Mutating a minibinder against a bacterial iron-sulfur protein

The target was a 2Fe-2S iron-sulfur cluster binding domain-containing protein from Pseudomonadota.

Target sequence: MPNVTFSSPLLSHPVTIFTADEESSNVLALAEAHRIPLPHVCGRGECGDCMIDVLTLSGKLLGSILTEKEKARLSAAGKMTPEDIRLAEAKDIAPRYRLACQFVPRYEDVLVKFSGRPGDA

Starting binder sequence: GEGGGEEELRELYERIARLRRNYERMKRVIEEEIKDPREKRKRVEELEEMMEEEIRRYIEEFRRRN

The two are predicted to dock like this:
Amino acid sequence: MPNVTFSSPLLSHPVTIFTADEESSNVLALAEAHRIPLPHVCGRGECGDCMIDVLTLSGKLLGSILTEKEKARLSAAGKMTPEDIRLAEAKDIAPRYRLACQFVPRYEDVLVKFSGRPGDA
Amino acid sequence: GEGGGEEELRELYERIARLRRNYERMKRVIEEEIKDPREKRKRVEELEEMMEEEIRRYIEEFRRRN
């Protein structure tokens, strides 16, 4: 699994989790395992509380694909447009916002930012 | 003990080196993939600031244990 760096107003400093020898997990599970205070309620892509701002450094969609629940929730929150979806699915362009419980990083390290307010990356 | 202090200092250097390699890898990806010079510079500067802050944290933790 790629390394994940967390940044948030709830953290006194960025936290890099080295995961080279770990099995793949979604970002919410990783955050919970490392006591990163990422907001969440459902863990199933339904509520949107675990919304994150993901900086895939290449801008490419190399991690897990967008799920239907994720697209619906992010769209409802105004964080994903139909153009964002078309670019992600047709051109492998990484969307800016994901749900941590649905996002599994692959192939490149990622930066994850969260505000600490549920549903507000 | 001084022998314990030397081992802890070596561990600190190793953690910092690993962290630097992680950020350098991310920086190289930005430099290769981002075409807009202003966006590239912004992202590189952000990474450098984050790395410095995280290194400061490692040093602070080391001081508290020693």

Every structure and every effect on binding described here was a computational prediction, not a measurement.

In round 1, mutating Arg57 to Tyr in the binder was predicted to strengthen binding greatly. Arg57, on the second helix, had packed against His13 in a target loop and hydrogen bonded to it. Tyrosine kept only the packing, so the gain probably came from setting a flat, fairly rigid ring against the histidine in place of a flexible charged chain. This design became the parent, the best so far and the base for further mutations.

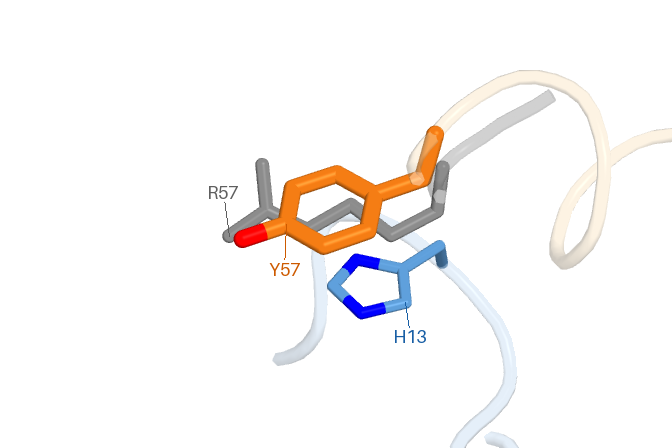
Arg57 to Tyr beside target His13, with the old side chain in gray, the new one in orange and target residues in blue. Dashes in these pictures mark polar contacts in a single prediction; the discussion ignores those that don't recur across predictions.

For round 2, Met26 to Phe, the predicted verdict was favorable. From the binder's first helix, methionine had touched target Leu57 and Asp109. Phenylalanine also reached Leu55, Val110 and Leu111, and its broad ring seemed to cover this hydrophobic patch better. Its neighbors adjusted too: binder Asn22 left target Asn3 and Phe18 to hydrogen bond with Thr5, Tyr23 settled against Thr5, and Ile30 moved from target Leu57 to Leu55. Phe26 was carried forward.

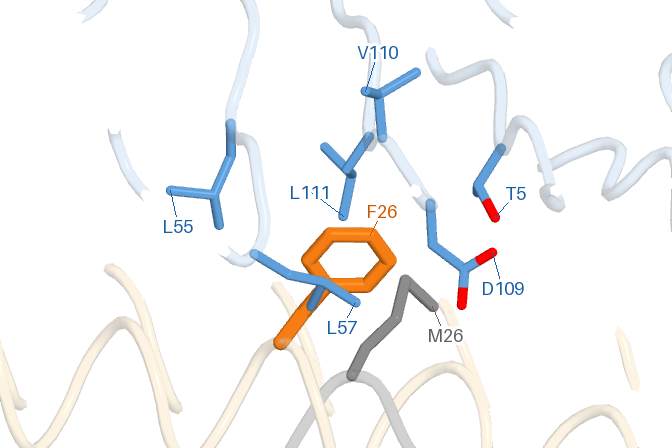
Met26 to Phe, with target Thr5, Leu55, Leu57, Asp109, Val110 and Leu111.

Round 3 mutated binder Tyr23 to Thr, and modelled binding worsened sharply. The tyrosine had rested on Thr5, in a target strand, whereas the short threonine made no lasting contact. Binder Asn22 also lost its hydrogen bond to Thr5, although Phe26 picked up target Thr56. The large ring may therefore have both covered the strand and steadied its neighbor. The parent kept Tyr23.

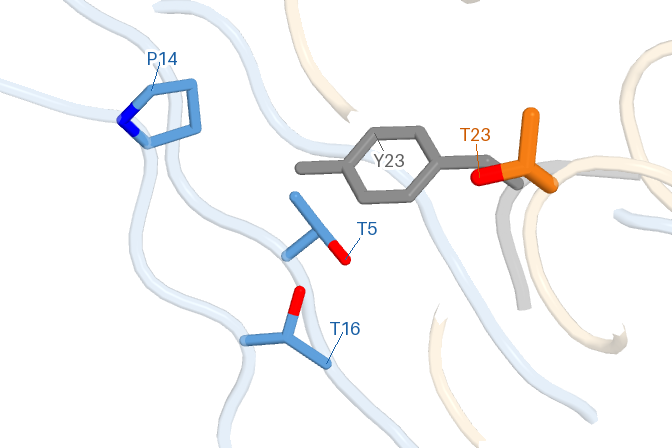
Tyr23 to Thr, with target Thr5, Pro14 and Thr16.

In round 4, Arg15 to Met in the binder's first helix left predicted binding about as it was. Arginine had only grazed Phe18 in a target loop, while methionine packed against it. Methionine is a natural partner for an aromatic ring, but this contact apparently added little, and the mutation was not kept.

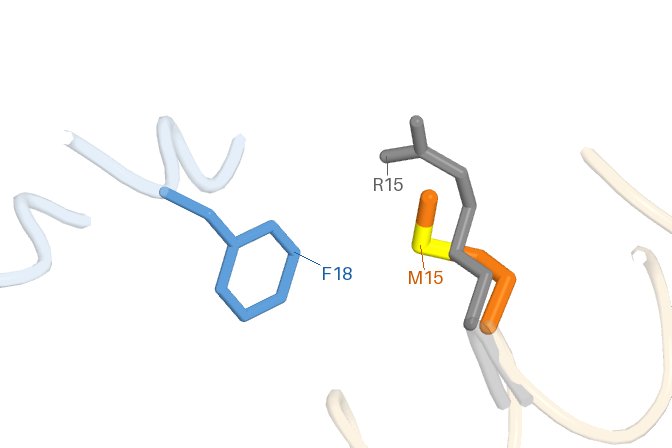
Arg15 to Met, with target Phe18.

Looking at round 5, Val29 to Ile, the computed verdict was unfavorable. On the binder's first helix, valine had touched both Leu55 and Leu57 of the target, but isoleucine held only Leu57. A larger hydrophobic side chain does not automatically bury more surface, and here the extra carbon may have spoiled the fit. Val29 stayed.

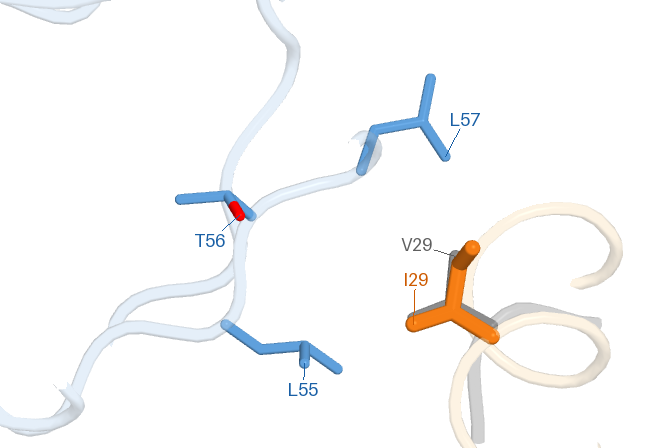
Val29 to Ile, with target Leu55, Thr56 and Leu57.

Round 6 took binder Tyr57 to Thr, and predicted binding declined. Both residues packed on target His13, so the contact partner alone did not explain the difference. Threonine presumably offered the histidine much less surface than a ring did, and it is also a poorer helix former. The parent retained its tyrosine.

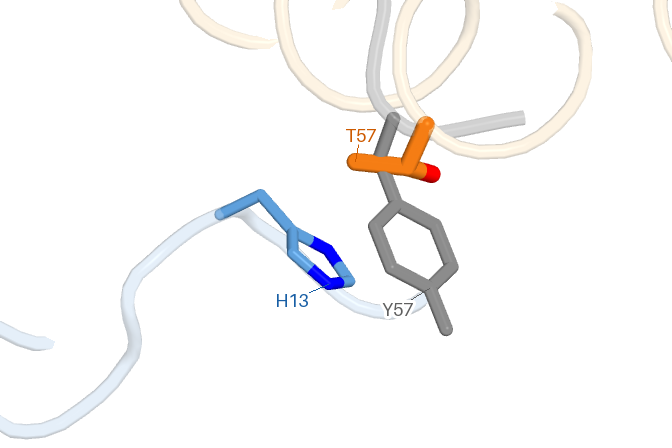
Tyr57 to Thr, with target His13.

In round 7, Arg15 to Tyr in the binder was expected to leave binding essentially unchanged. Like methionine before it, tyrosine turned a glancing touch on target Phe18 into real packing. With charged, aliphatic and aromatic side chains all faring alike, position 15 appeared to contribute little. Arg15 remained.

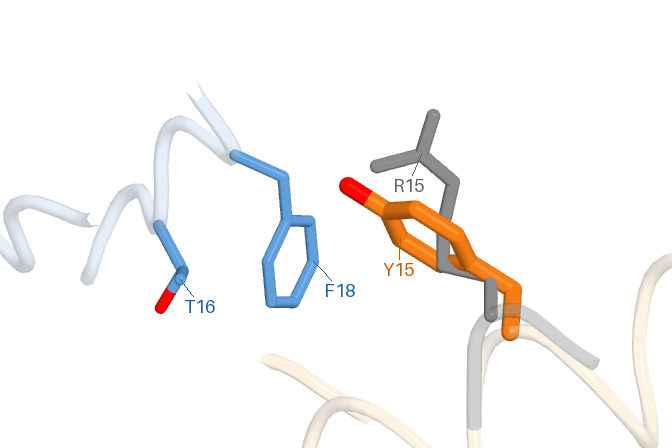
Arg15 to Tyr, with target Thr16 and Phe18.

For round 8, which paired Val29 to Ile with Glu53 to Ile, the predicted verdict was strongly unfavorable. Binder Ile29 again lost target Leu55, and Phe26 gained Thr56. On the second helix, Ile53 packed on target His13 and Pro14, which glutamate had scarcely reached. Since Ile29 alone had cost less, Ile53 probably added to the damage despite its closer packing, perhaps because a branched, nonpolar side chain suited this polar loop poorly. Neither mutation was kept.

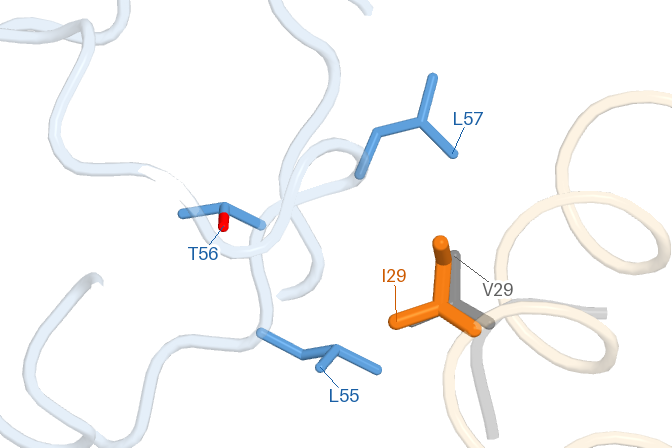
Val29 to Ile, with target Leu55, Thr56 and Leu57.

Round 9 shortened binder Leu19 to Val, and modelled binding fell. From the first helix, leucine had spanned target Thr16 and Phe18, while valine reached only Phe18. A new contact between binder Phe26 and target Thr56 did not make up the loss. The position seemed to need leucine's reach, and Leu19 stayed.

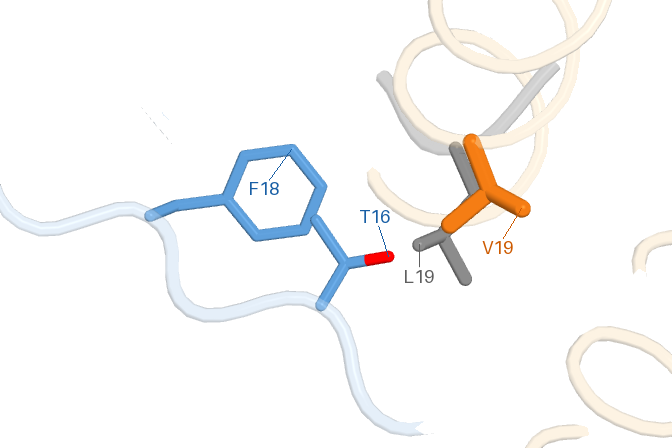
Leu19 to Val, with target Thr16 and Phe18.

In round 10, Arg25 to Phe together with Leu47 to Met was predicted to weaken binding greatly. On the binder's first helix, Phe25 still packed on target Leu57 but could not replace arginine's salt bridge to Asp109. On the second, Met47 packed on target Leu111, which leucine had only brushed. Meanwhile binder Phe26 and Ile30 both lost target Leu55, and Phe26 touched Thr5 as Tyr23 let go of it. This disturbance of the central packing was a plausible cause, but it could not be assigned to either mutation, and both were dropped.

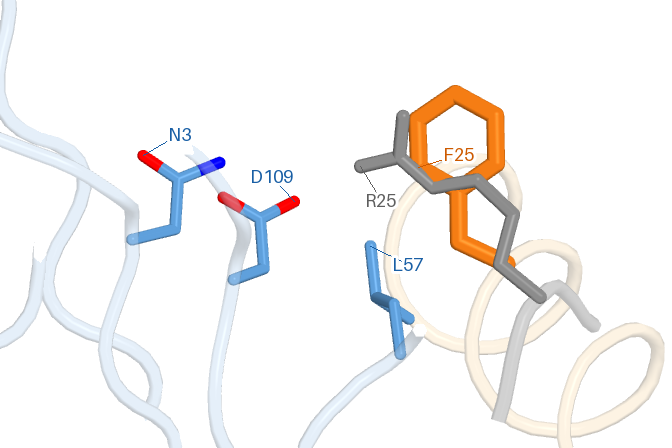
Arg25 to Phe, with target Asn3, Leu57 and Asp109.

Looking at round 11, Arg25 to Thr with Val29 to Phe, the computed verdict was unfavorable. Binder Thr25 kept target Leu57 but gave up the salt bridge to Asp109. Binder Phe29 held target Leu55 and Leu57 and extended to Ser58 and Gly59. The wider coverage may have failed to pay for the lost polar contact, or the ring may itself have been too bulky. The pairing left this unresolved, and the parent stood.

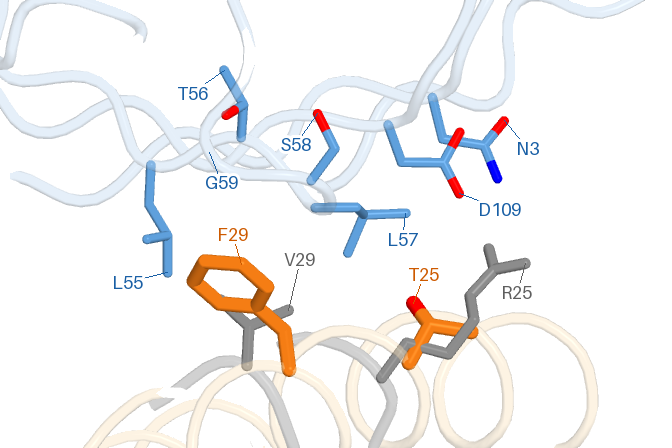
Val29 to Phe and Arg25 to Thr, with target Leu55, Leu57, Ser58, Gly59 and Asp109.

Round 12 mutated binder Asn22 to Asp, and predicted binding deteriorated badly. Asparagine had hydrogen bonded to target Thr5. Aspartate, almost identical in shape, lost that bond and put a negative charge close to target Asp109. The binder shifted on the target, and Tyr23 came away from Thr5 as well. Repulsion between the carboxylates was the likely cause, and the neutral amide was retained.

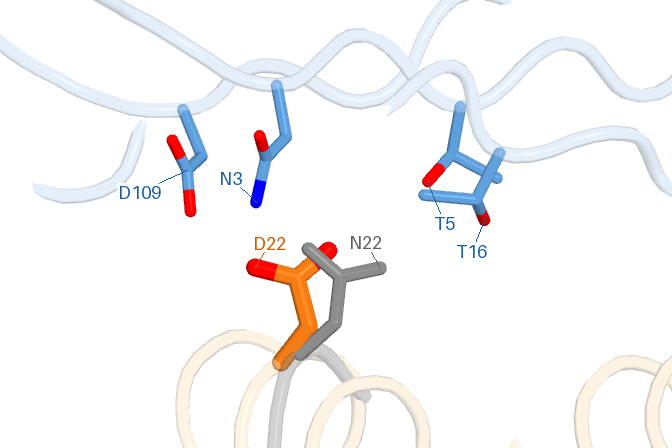
Asn22 to Asp, with target Asn3, Thr5, Thr16 and Asp109.

In round 13, Glu46 to Met in the binder's second helix was computed to weaken binding. Glutamate had formed a salt bridge with Lys113 on a target strand, and methionine made only slight contact with that lysine. A side chain of similar length without the charge was apparently no substitute, so Glu46 stayed.

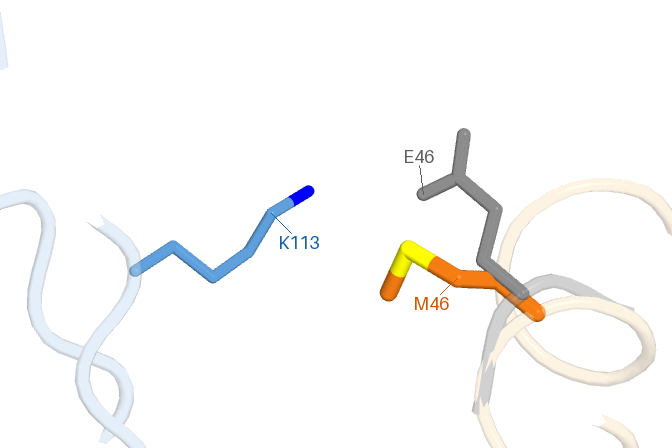
Glu46 to Met, with target Lys113.

For round 14, Arg25 to Gln with Glu53 to Arg, the predicted verdict was favorable. Binder Gln25 still packed on target Leu57 and met Asp109 with a hydrogen bond instead of a salt bridge. Binder Arg53 packed on target His13 and Pro14 and hydrogen bonded to the backbone of Ser12, offering a polar tip that isoleucine had lacked. A like-charge approach between binder Arg43 and target Arg96 also disappeared. This round alone could not divide the credit, and both mutations entered the parent.

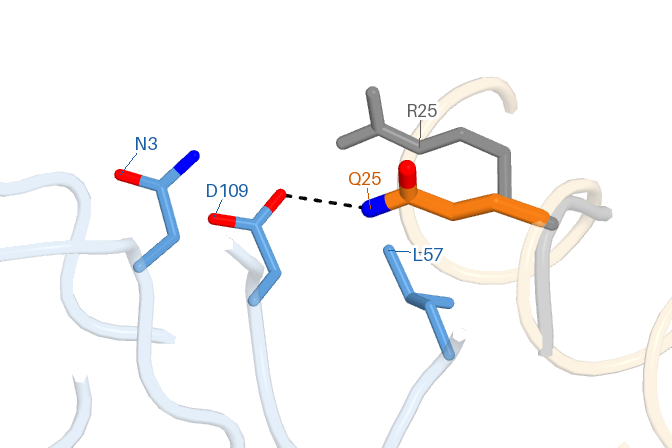
Arg25 to Gln, with target Asn3, Leu57 and Asp109.

Round 15 changed binder Glu33 to Arg, and modelled binding held about level. Glutamate, late in the first helix, had no persistent contact in the parent, whereas arginine hydrogen bonded to the backbone of target Thr56 and Leu57. Binder Val29 regained target Leu55, a contact the new parent lacked, but binder Arg43 again approached target Arg96. These effects may have cancelled, or the new bonds may simply have been worth little. The mutation was not adopted.

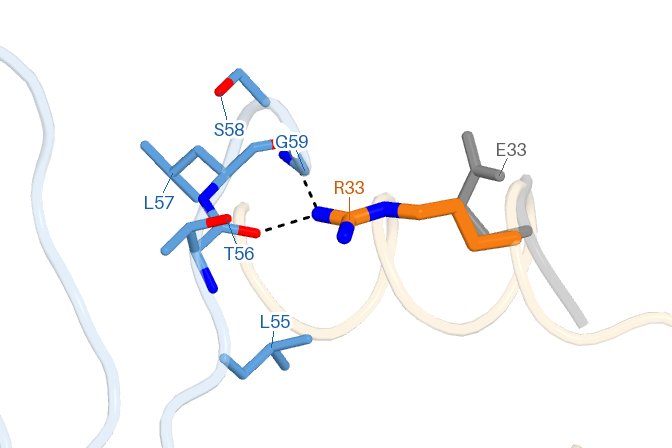
Glu33 to Arg, with target Leu55, Thr56, Leu57, Ser58 and Gly59.

In round 16, returning binder Gln25 to Arg was predicted to weaken binding. Arginine packed on target Leu57, as glutamine had, and restored the salt bridge to Asp109. Because Arg53 stayed in place, this round isolated position 25 and showed that glutamine was preferred in this background. The contacts did not reveal why, but a salt bridge need not outperform a neutral hydrogen bond. Gln25 was retained.

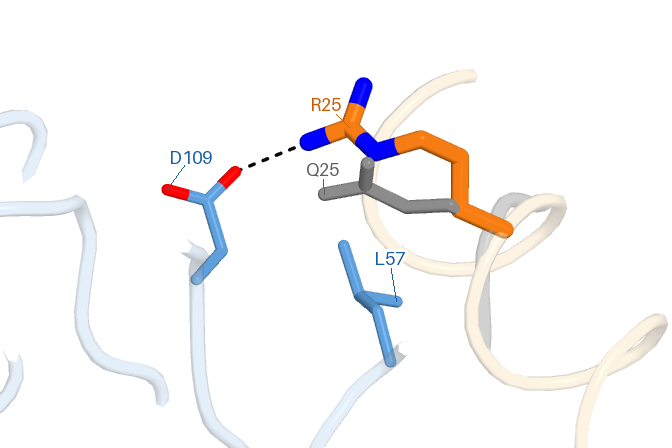
Gln25 to Arg, with target Leu57 and Asp109.

Looking at round 17, Glu31 to Arg, the computed verdict was neutral. Neither side chain at this position on the binder's first helix made lasting contact with the target, which probably explained why even a charge reversal mattered so little. The parent was unchanged.

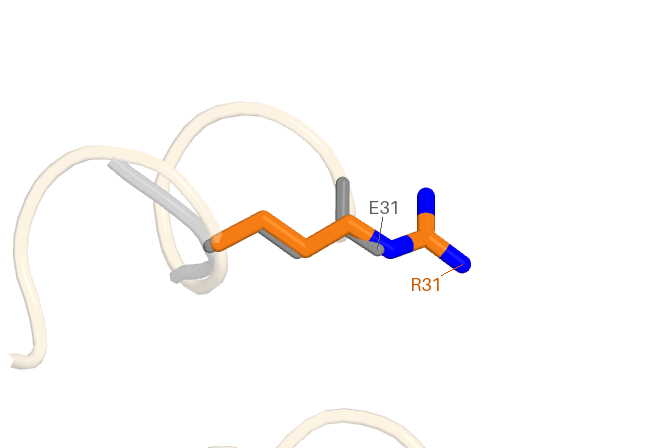
Glu31 to Arg, with no target residue near enough to be drawn.

Round 18 replaced binder Tyr57 with His, and predicted binding stayed about the same. Histidine packed on target His13 and added a hydrogen bond to it. Tyrosine had outperformed both arginine and threonine, and histidine now matched it, which suggested that the flat ring mattered more than the hydrogen bond. Tyr57 was kept.

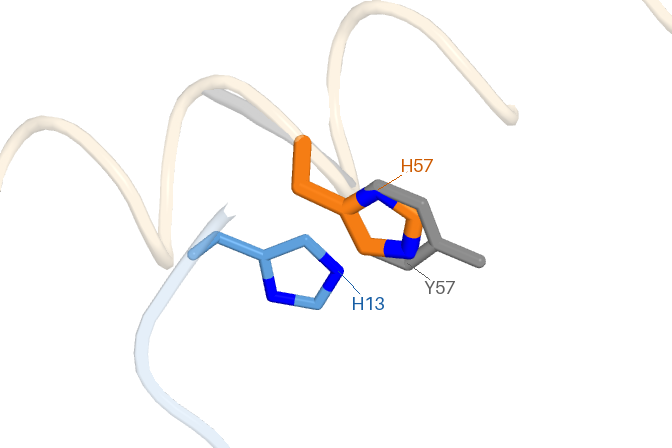
Tyr57 to His, with target His13.

The best design overall was the parent established in round 14, carrying Arg25 to Gln, Met26 to Phe, Glu53 to Arg and Arg57 to Tyr. It was predicted to bind far better than the starting design, and its interface was modelled with confidence.

Final binder sequence: GEGGGEEELRELYERIARLRRNYEQFKRVIEEEIKDPREKRKRVEELEEMMEREIRYYIEEFRRRN

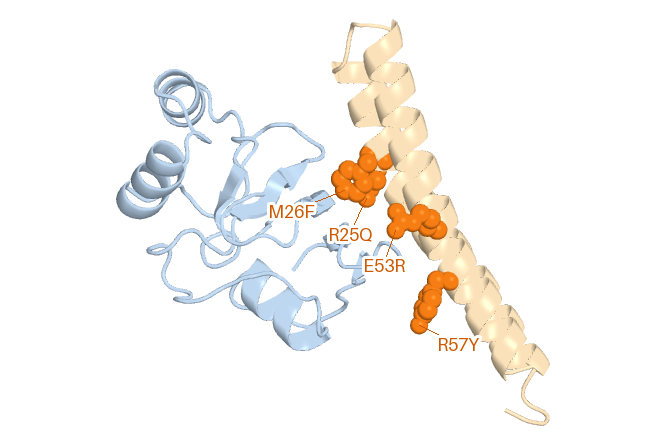
The final complex, with the target in pale blue, the binder in pale orange and the side chains that differ from the start as orange spheres.

On the binder's first helix, the predictions favored an aromatic ring at position 26, spread over target Leu55, Leu57, Asp109, Val110 and Leu111, with Val29 and Ile30 alongside on the leucines. They favored Tyr23 and a neutral Asn22 against target Thr5, a leucine at 19 long enough to span Thr16 and Phe18, and glutamine at 25 to hydrogen bond with Asp109.

On the second helix, they favored a ring at position 57, tyrosine or histidine, against target His13, and glutamate at 46 for Lys113. Arginine at 53 fitted the target's Ser12 to Pro14 loop, although it arrived only as part of a pair. Binder Met50 packed on target Ser7, Pro14 and Leu111, Glu54 hydrogen bonded to Thr16, and Arg18 on the first helix lay on Phe18, but none of these was mutated.

The predictions disfavored a negative charge at binder position 22 near target Asp109, shorter side chains at 19, 23 or 57, isoleucine at 29 and probably at 53, and loss of the charge at 46. The mutations tried at 15, 31 and 33 made little difference, even when they added contacts.